Nanobody recognition of a DUF5615 domain-containing protein

The target, a DUF5615 domain-containing protein from Pseudomonadota, or one domain of it: MHLLIDAQLPPALCGWFAERGLIATHVSTELGGQTPDAIIAAHVERHGMILVTKDDDFLLRHPPVKSRLLWFRCGNISNRGLRIWLDVRWPMIAERLDQGDRVIEAR

The starting nanobody (VHH): QLQLVESGGGLVQAGGSMRLSCAASRNIVLYEMGWHRQAPGKQRELVAKIDHGGAEYADSVKGRFTISRDNTKNTVYLQMNSLKVEDTAVYYCAANLIVKGREYWGQGTQVTVSS

A model of the two together, with the target as the first chain:
Amino acid sequence: MHLLIDAQLPPALCGWFAERGLIATHVSTELGGQTPDAIIAAHVERHGMILVTKDDDFLLRHPPVKSRLLWFRCGNISNRGLRIWLDVRWPMIAERLDQGDRVIEAR
Amino acid sequence: QLQLVESGGGLVQAGGSMRLSCAASRNIVLYEMGWHRQAPGKQRELVAKIDHGGAEYADSVKGRFTISRDNTKNTVYLQMNSLKVEDTAVYYCAANLIVKGREYWGQGTQVTVSS
């Protein structure tokens, strides 16, 4: 289970996921920080990855077929606020990751 | 559903070794995996458990048993060395989804240690 964290989310989320036993990389490191969404989508489909994003347009334009999407409906939030927001939601996110859900919307 | 199937049990002489396997029906990366045992007339007891942070053992098996996991094969192992007659029990594989307390159990495999 390999997560790719979108450029709009902080690279520090890689460590947050690692503390929970998951392999995560950031788009800026794996593909480059200005990589177009279409290239990101093709990359996650080719490798069967889970894209982590805040952008609802990504789902509409690039619905996952062989990949998965973890969608954070968190709005504009500080990095500290994001960590707290995720800590509260992690039990639900983990359950849906385990169940193999293709799209996981965290609100 | 997560299904767990144990294998590798049987009869072994005291001082011998045996390896148990537990095959999971899907990805186990988010689970704490464990081995428990139940001897006749006794309560089920934890033998060993493992998550991404490491392994823990019951005092009665430390230094003799090793738990390991292969997430690419969705399999957990219990290597049992220096076996004793008191290790005779039915051994059960268990999986616990840590954040939810959801538990799954296998059907068990018999280990019999003869003197």

The site comprised two helical stretches of the target, one bearing A18, E19 and R20 and the other W90, P91, A94, E95, L97 and D98, together with loop residues M1, G21 and L22. It placed a nonpolar patch beside the acidic pair E95 and D98, and all three binding loops of the nanobody (CDR1, CDR2 and CDR3) reached it. Numbering is sequential along each chain and follows no antibody scheme.

The structures and binding effects are model predictions, and experiments might show something different. Each step mutated the working design, meaning the best sequence up to that point.

Step 1. The mutation R26H replaced a CDR1 arginine that formed a salt bridge with target D98 and a hydrogen bond to its backbone. It was predicted to diminish binding and was not kept. The variant could not be placed reliably on the target. Histidine is shorter than arginine and mostly uncharged, so it probably made a poorer partner for the aspartate.

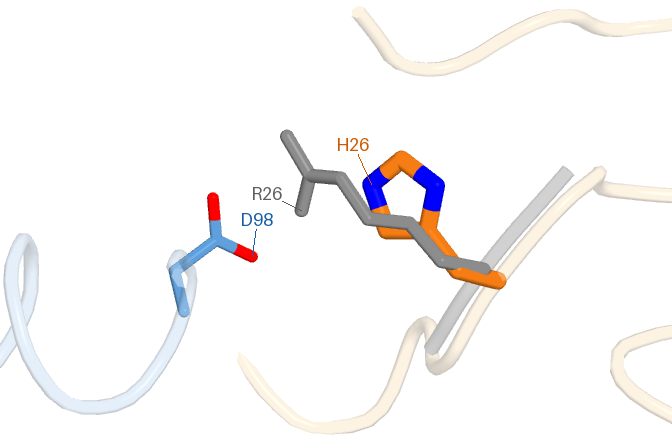
R26H beside target D98, with the old side chain in gray, the new one in orange and the target in blue. Dashes in these pictures mark polar contacts in a single prediction; the discussion ignores those that don't recur across predictions.

Step 2. N27P and V99L were made together. In CDR1, N27 had only grazed target M1 and D98, while V99 in CDR3 rested against target P91. Predicted affinity fell, and the pair was dropped. No dependable binding geometry emerged. Proline may have constrained CDR1 awkwardly, or leucine may have been too large beside P91, but the two effects could not be separated.

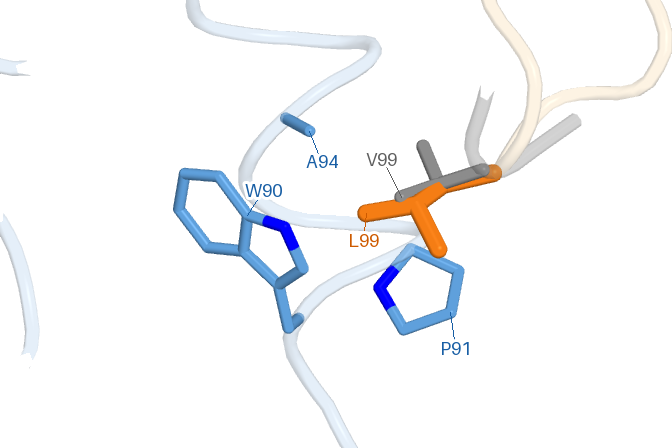
V99L laid onto the working design's pose, with target W90, P91 and A94.

Step 3. L30W and V99Y introduced two aromatic side chains. L30 of CDR1 had nestled among target L22, W90, A94, L97 and D98, and V99 had touched target P91. The combination was computed to be unfavorable and was set aside. Its contacts remained uncertain, although crowding by either ring was a plausible cause.

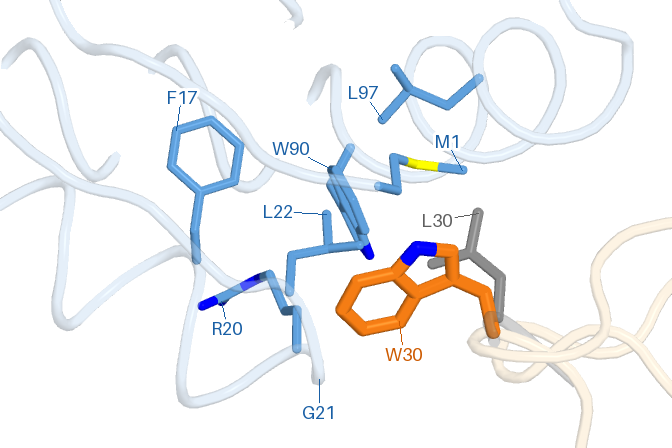
L30W overlaid on the earlier pose, among target residues including R20, L22, W90 and L97.

Step 4. L97P altered the nanobody's own L97, a CDR3 residue in light contact with target E95 and D98. The variant was predicted to bind more weakly and was discarded. It had no well-defined placement. Because the leucine made so little contact, the cost may have come from loop shape: proline restricts the backbone and removes an amide hydrogen.

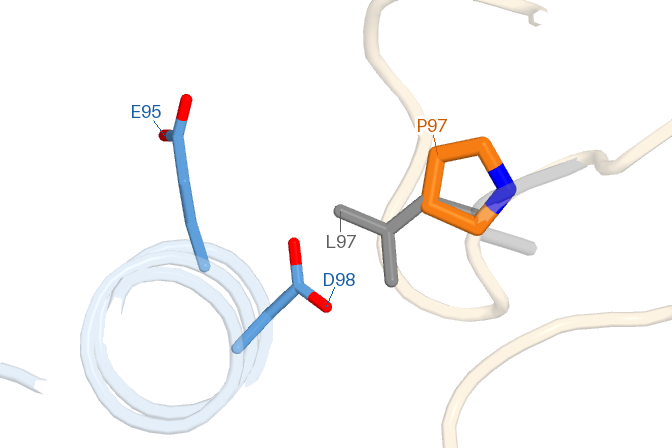
Nanobody L97P superimposed on the working design's pose, near target E95 and D98.

Step 5. L30V shortened the CDR1 leucine that lay in the nonpolar patch around target L22 and W90. This mutation alone was predicted to impair binding, so leucine stayed. The valine's contacts could not be established. Although also hydrophobic, valine is one carbon smaller and branches nearer the backbone, which suggested that reach and shape mattered here.

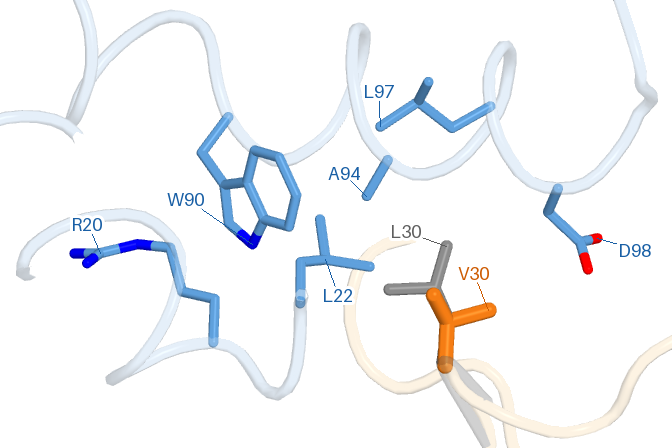
L30V laid onto the earlier pose, with target R20, L22, W90, A94, L97 and D98.

Step 6. R26K and Y31F changed two CDR1 partners of target D98. R26 had supplied a salt bridge and a backbone hydrogen bond, while Y31 lay against the aspartate and hydrogen-bonded to it. Predicted affinity fell, leaving the working design unchanged. The modelled complex was uncertain. Lysine keeps the positive charge, whereas phenylalanine lacks the tyrosine hydroxyl, so a lost hydrogen bond at position 31 was a reasonable but unproven explanation.

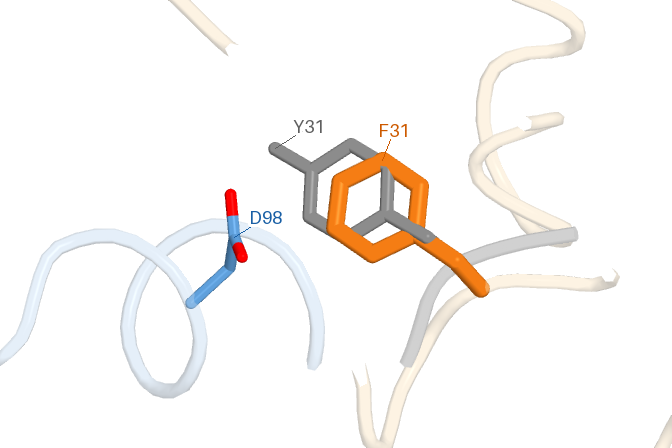
Y31F next to target D98.

Step 7. R26Y put tyrosine in place of the arginine that held both the side chain and the backbone of target D98. The exchange was computed to be unfavorable and was not retained. No trustworthy arrangement was obtained. As with histidine, the likely shortcoming was charge, since tyrosine can donate a hydrogen bond but cannot replace a salt bridge.

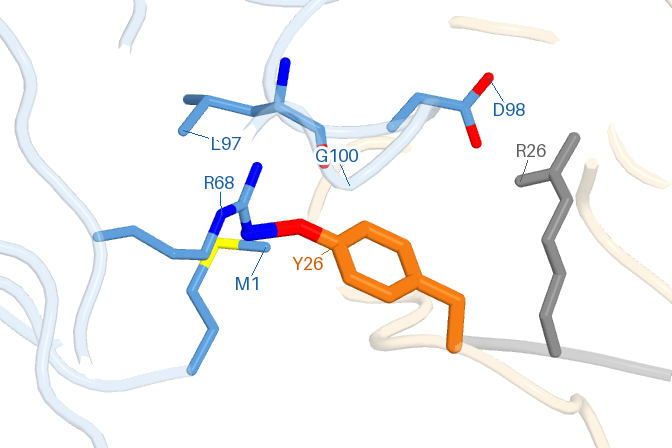
R26Y with target M1, R68, L97, D98 and G100.

Step 8. Y31D replaced the tyrosine hydrogen-bonded to target D98, and R102L replaced a CDR3 arginine paired with target E95. Together they were predicted to diminish binding, and neither was kept. The new contacts were unresolved. Both mutations made the nanobody more negative opposite an acidic surface, so repulsion at D98, lost attraction at E95 or both could have contributed.

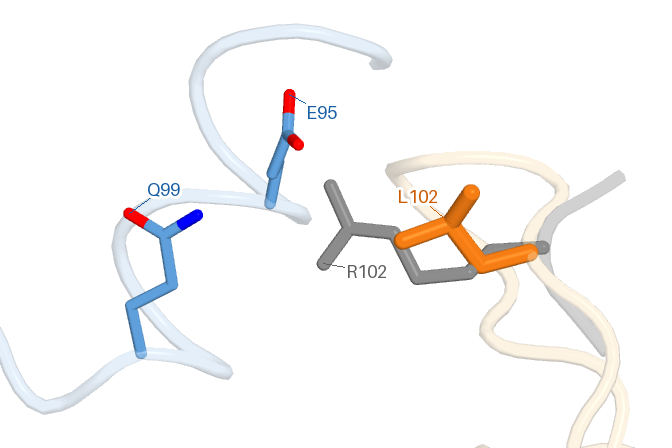
R102L overlaid on the working design's pose, beside target E95 and Q99.

Step 9. V29F enlarged a CDR1 valine that leaned on target L22. This variant was predicted to bind more weakly, and valine remained. The model did not settle where the ring would lie. The space beside L22 may have suited a compact side chain better than a rigid aromatic one.

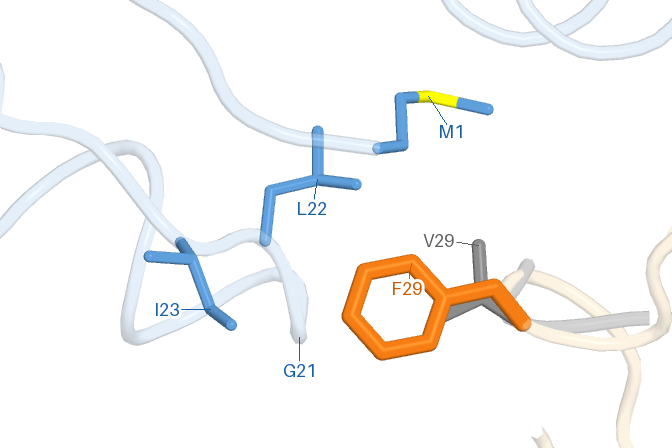
V29F laid onto the earlier pose, with target M1, G21, L22 and I23.

Step 10. V29L lengthened the valine next to target L22, while V99A trimmed the valine next to target P91. The pair was predicted to impair binding and was dropped. No reliable structure resulted. Limited room at position 29 would have agreed with step 9, but this double mutation did not reveal the effect of either change alone.

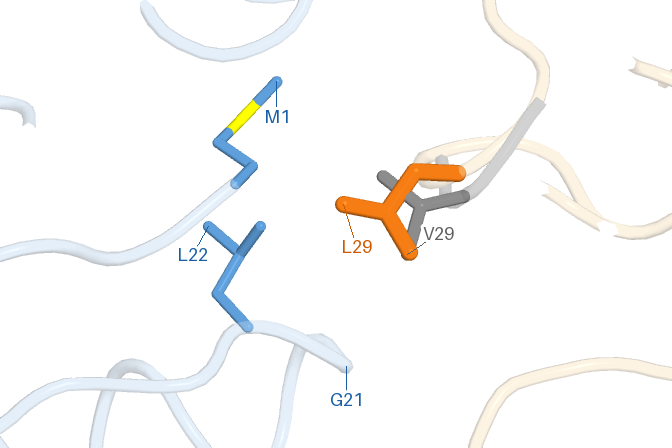
V29L near target M1, G21 and L22.

Step 11. R26K was combined with L30N, altering the arginine bridged to target D98 and the leucine seated in the nonpolar patch. Predicted affinity fell, and the working design stood. The variant's position on the target was unclear. A polar amide would be expected to fit poorly against target L22 and W90, although its effect was not isolated from that of the lysine.

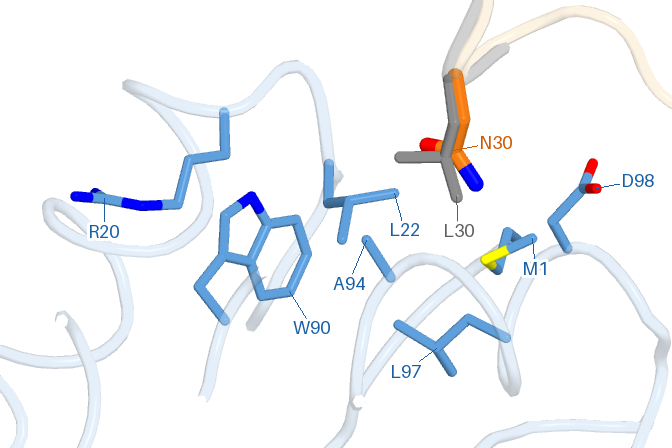
L30N superimposed on the earlier pose, among target residues including L22, W90, A94 and L97.

Step 12. Y31H exchanged the tyrosine that lay against target D98, and hydrogen-bonded to it, for a smaller ring. The mutation was computed to be unfavorable, so tyrosine was retained. Contacts for the histidine could not be assigned with confidence. It can also donate a hydrogen bond, but probably lacked the reach or direction of the tyrosine hydroxyl.

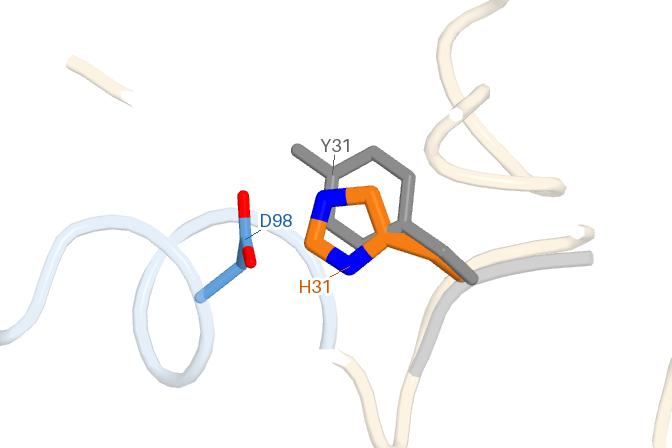
Y31H beside target D98.

Step 13. L30I and H52D acted on different loops. L30 had occupied the nonpolar patch, while H52 in CDR2 hydrogen-bonded to the backbone of target E19 and lay along R20 and G21. The variant was predicted to bind more weakly and was set aside. Its binding mode was uncertain. Isoleucine's different branching could have spoiled the packing, or aspartate could have lost the hydrogen bond while bringing negative charge near E19.

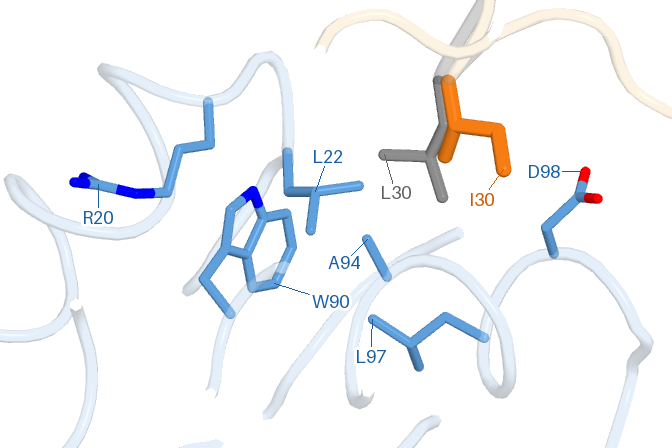
L30I laid onto the working design's pose, with target R20, L22, W90, A94, L97 and D98.

Step 14. H52L changed only the CDR2 histidine that contacted the target from E19 to G21. It was predicted to diminish binding and was not carried forward. The model gave no firm placement. Leucine offers a packing surface but no side-chain hydrogen bond, so the result suggested that the polar link to the E19 backbone was useful.

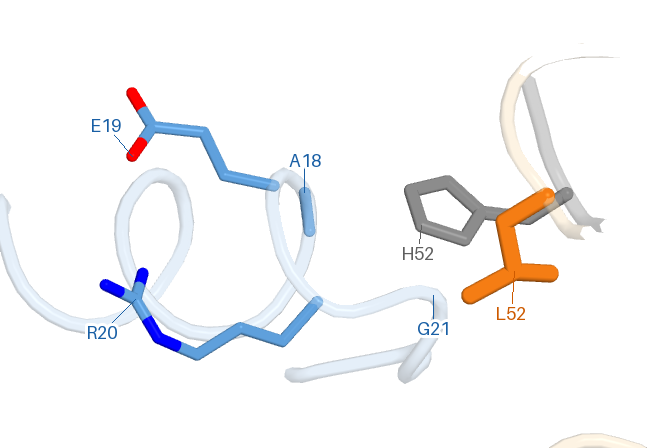
H52L overlaid on the earlier pose, alongside target A18, E19, R20 and G21.

Step 15. Y31H was paired with K100L. The tyrosine had engaged target D98, and K100 in CDR3 had packed against target E95 and formed a salt bridge with it. Predicted affinity fell, and both mutations were discarded. The interface could not be described reliably. Since Y31H had been unfavorable alone, this step said little about position 100.

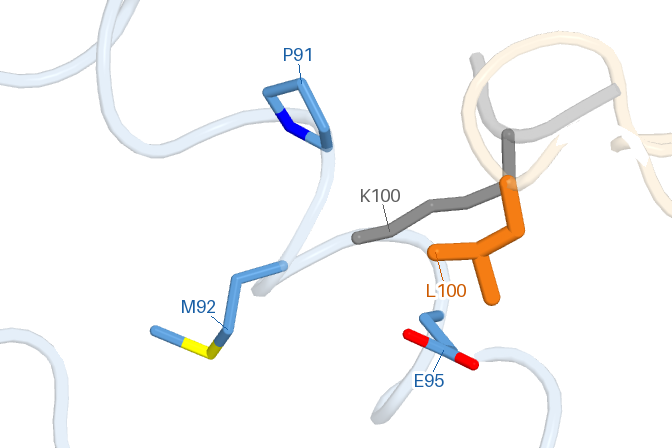
K100L laid onto the earlier pose, with target P91, M92 and E95.

Step 16. N96T and V99A both lay in CDR3, where N96 had no persistent contact with the target and V99 rested on target P91. The pair was predicted to boost binding greatly and entered the working design. T96 likewise made no lasting contact, and A99 only brushed target W90, P91 and A94, so the contacts did not explain the gain. Threonine may have favored a useful loop shape, or alanine may have let the loop settle more easily against the helix. Neither could be credited alone, and V99A had also been part of the unfavorable pair in step 10.

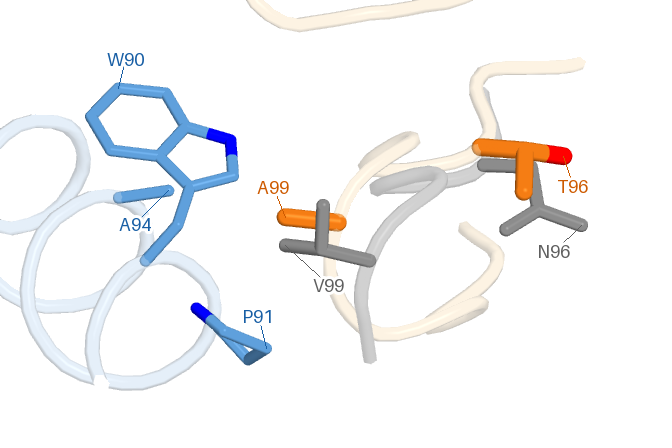
V99A and N96T, with target W90, P91 and A94.

Step 17. R26K and G53K introduced two lysines. R26 had held target D98 by a salt bridge and a backbone hydrogen bond, whereas G53 in CDR2 had no regular partner on the target. The variant was predicted to bind more tightly and became the working design. K26 kept the salt bridge, without the backbone bond in this model, and K53 lightly touched target E19. Added positive charge near that glutamate may have helped, but the mutations were not tested separately. Lysine at position 26 was at least tolerated here, which pointed toward its partner mutations as the trouble in steps 6 and 11.

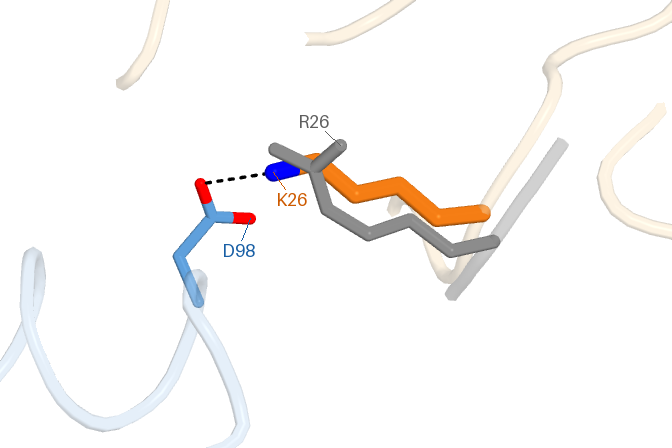
R26K next to target D98.

Step 18. K100T shortened the CDR3 lysine, which by then lay against target P91 and E95 and was salt-bridged to the latter. Predicted affinity rose, and the mutation was kept. T100 retained the contact with P91 but gave up those with E95. The salt bridge may have been dispensable because nanobody R102 also paired with E95, and a compact threonine may have been easier to accommodate than a long, flexible lysine.

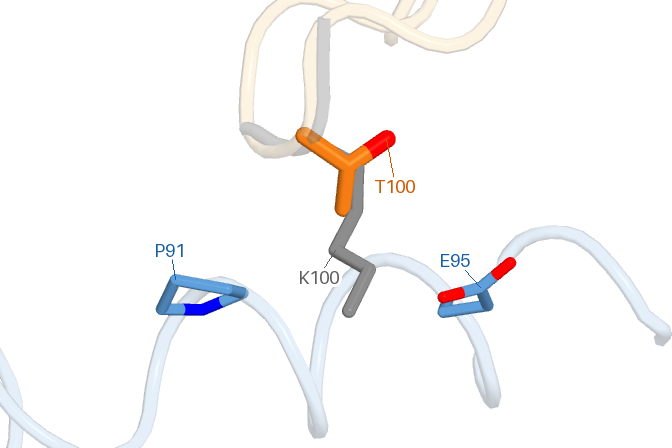
K100T beside target P91 and E95.

Step 19. K26F and T100L placed hydrophobic side chains in CDR1 and CDR3. In the current model, K26 made both a salt bridge and a backbone hydrogen bond with target D98, and T100 sat against target P91. The pair was predicted to impair binding severely and was rejected. No credible complex was obtained. Loss of charge at position 26 would have matched steps 1 and 7, and leucine may also have crowded P91, but their shares were unknown.

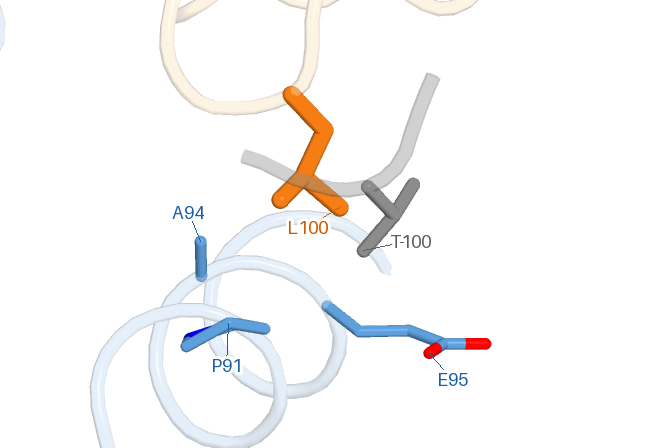
T100L with target P91, A94 and E95.

The best design overall came from step 18 and carried R26K, G53K, N96T, V99A and K100T. It was predicted to bind far more tightly than the starting nanobody, and its interface was modelled with confidence.

Its sequence: QLQLVESGGGLVQAGGSMRLSCAASKNIVLYEMGWHRQAPGKQRELVAKIDHKGAEYADSVKGRFTISRDNTKNTVYLQMNSLKVEDTAVYYCAATLIATGREYWGQGTQVTVSS

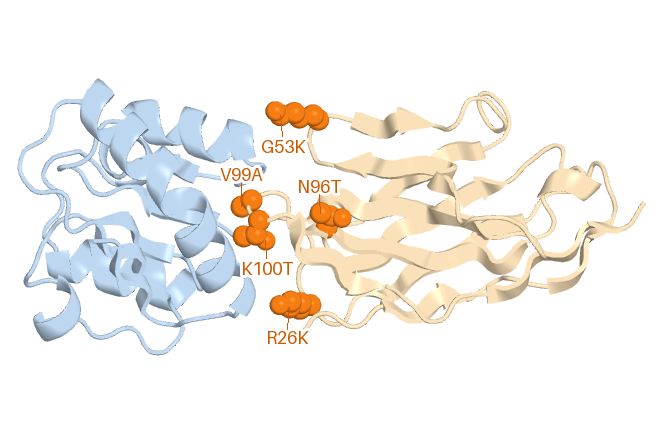
The whole final complex, with the target in pale blue, the nanobody in pale orange and the side chains that differ from the start as orange spheres.

The predictions favored a binder that combined close nonpolar fit with polar partners for the target's acids. In CDR1, this meant leucine at position 30 against target L22, W90 and D98, and a compact valine at 29, which touched target M1 in the final model. Target D98 was best served by a positive side chain at position 26 and a hydrogen-bonding tyrosine at 31. In CDR2, histidine at 52 bonded to the backbone of target E19 and packed along E19 to G21, with lysine at 53 a possible aid. In CDR3, nanobody L97 lay against target E95 and D98, R102 paired with E95, and threonine was preferred to lysine at 100, beside target P91. The largest predicted gain came with threonine at 96 and alanine at 99 together.

The predictions argued against neutral rings at nanobody position 26, a bulky ring at 29, shorter side chains at 30 and 31, leucine at 52 and proline at 97. Larger residues at 99 and leucine at 100 also appeared only in unfavorable variants, though always alongside another mutation. On balance, the models favored small side chains facing target P91, and positive ones placed to reach D98 and E95.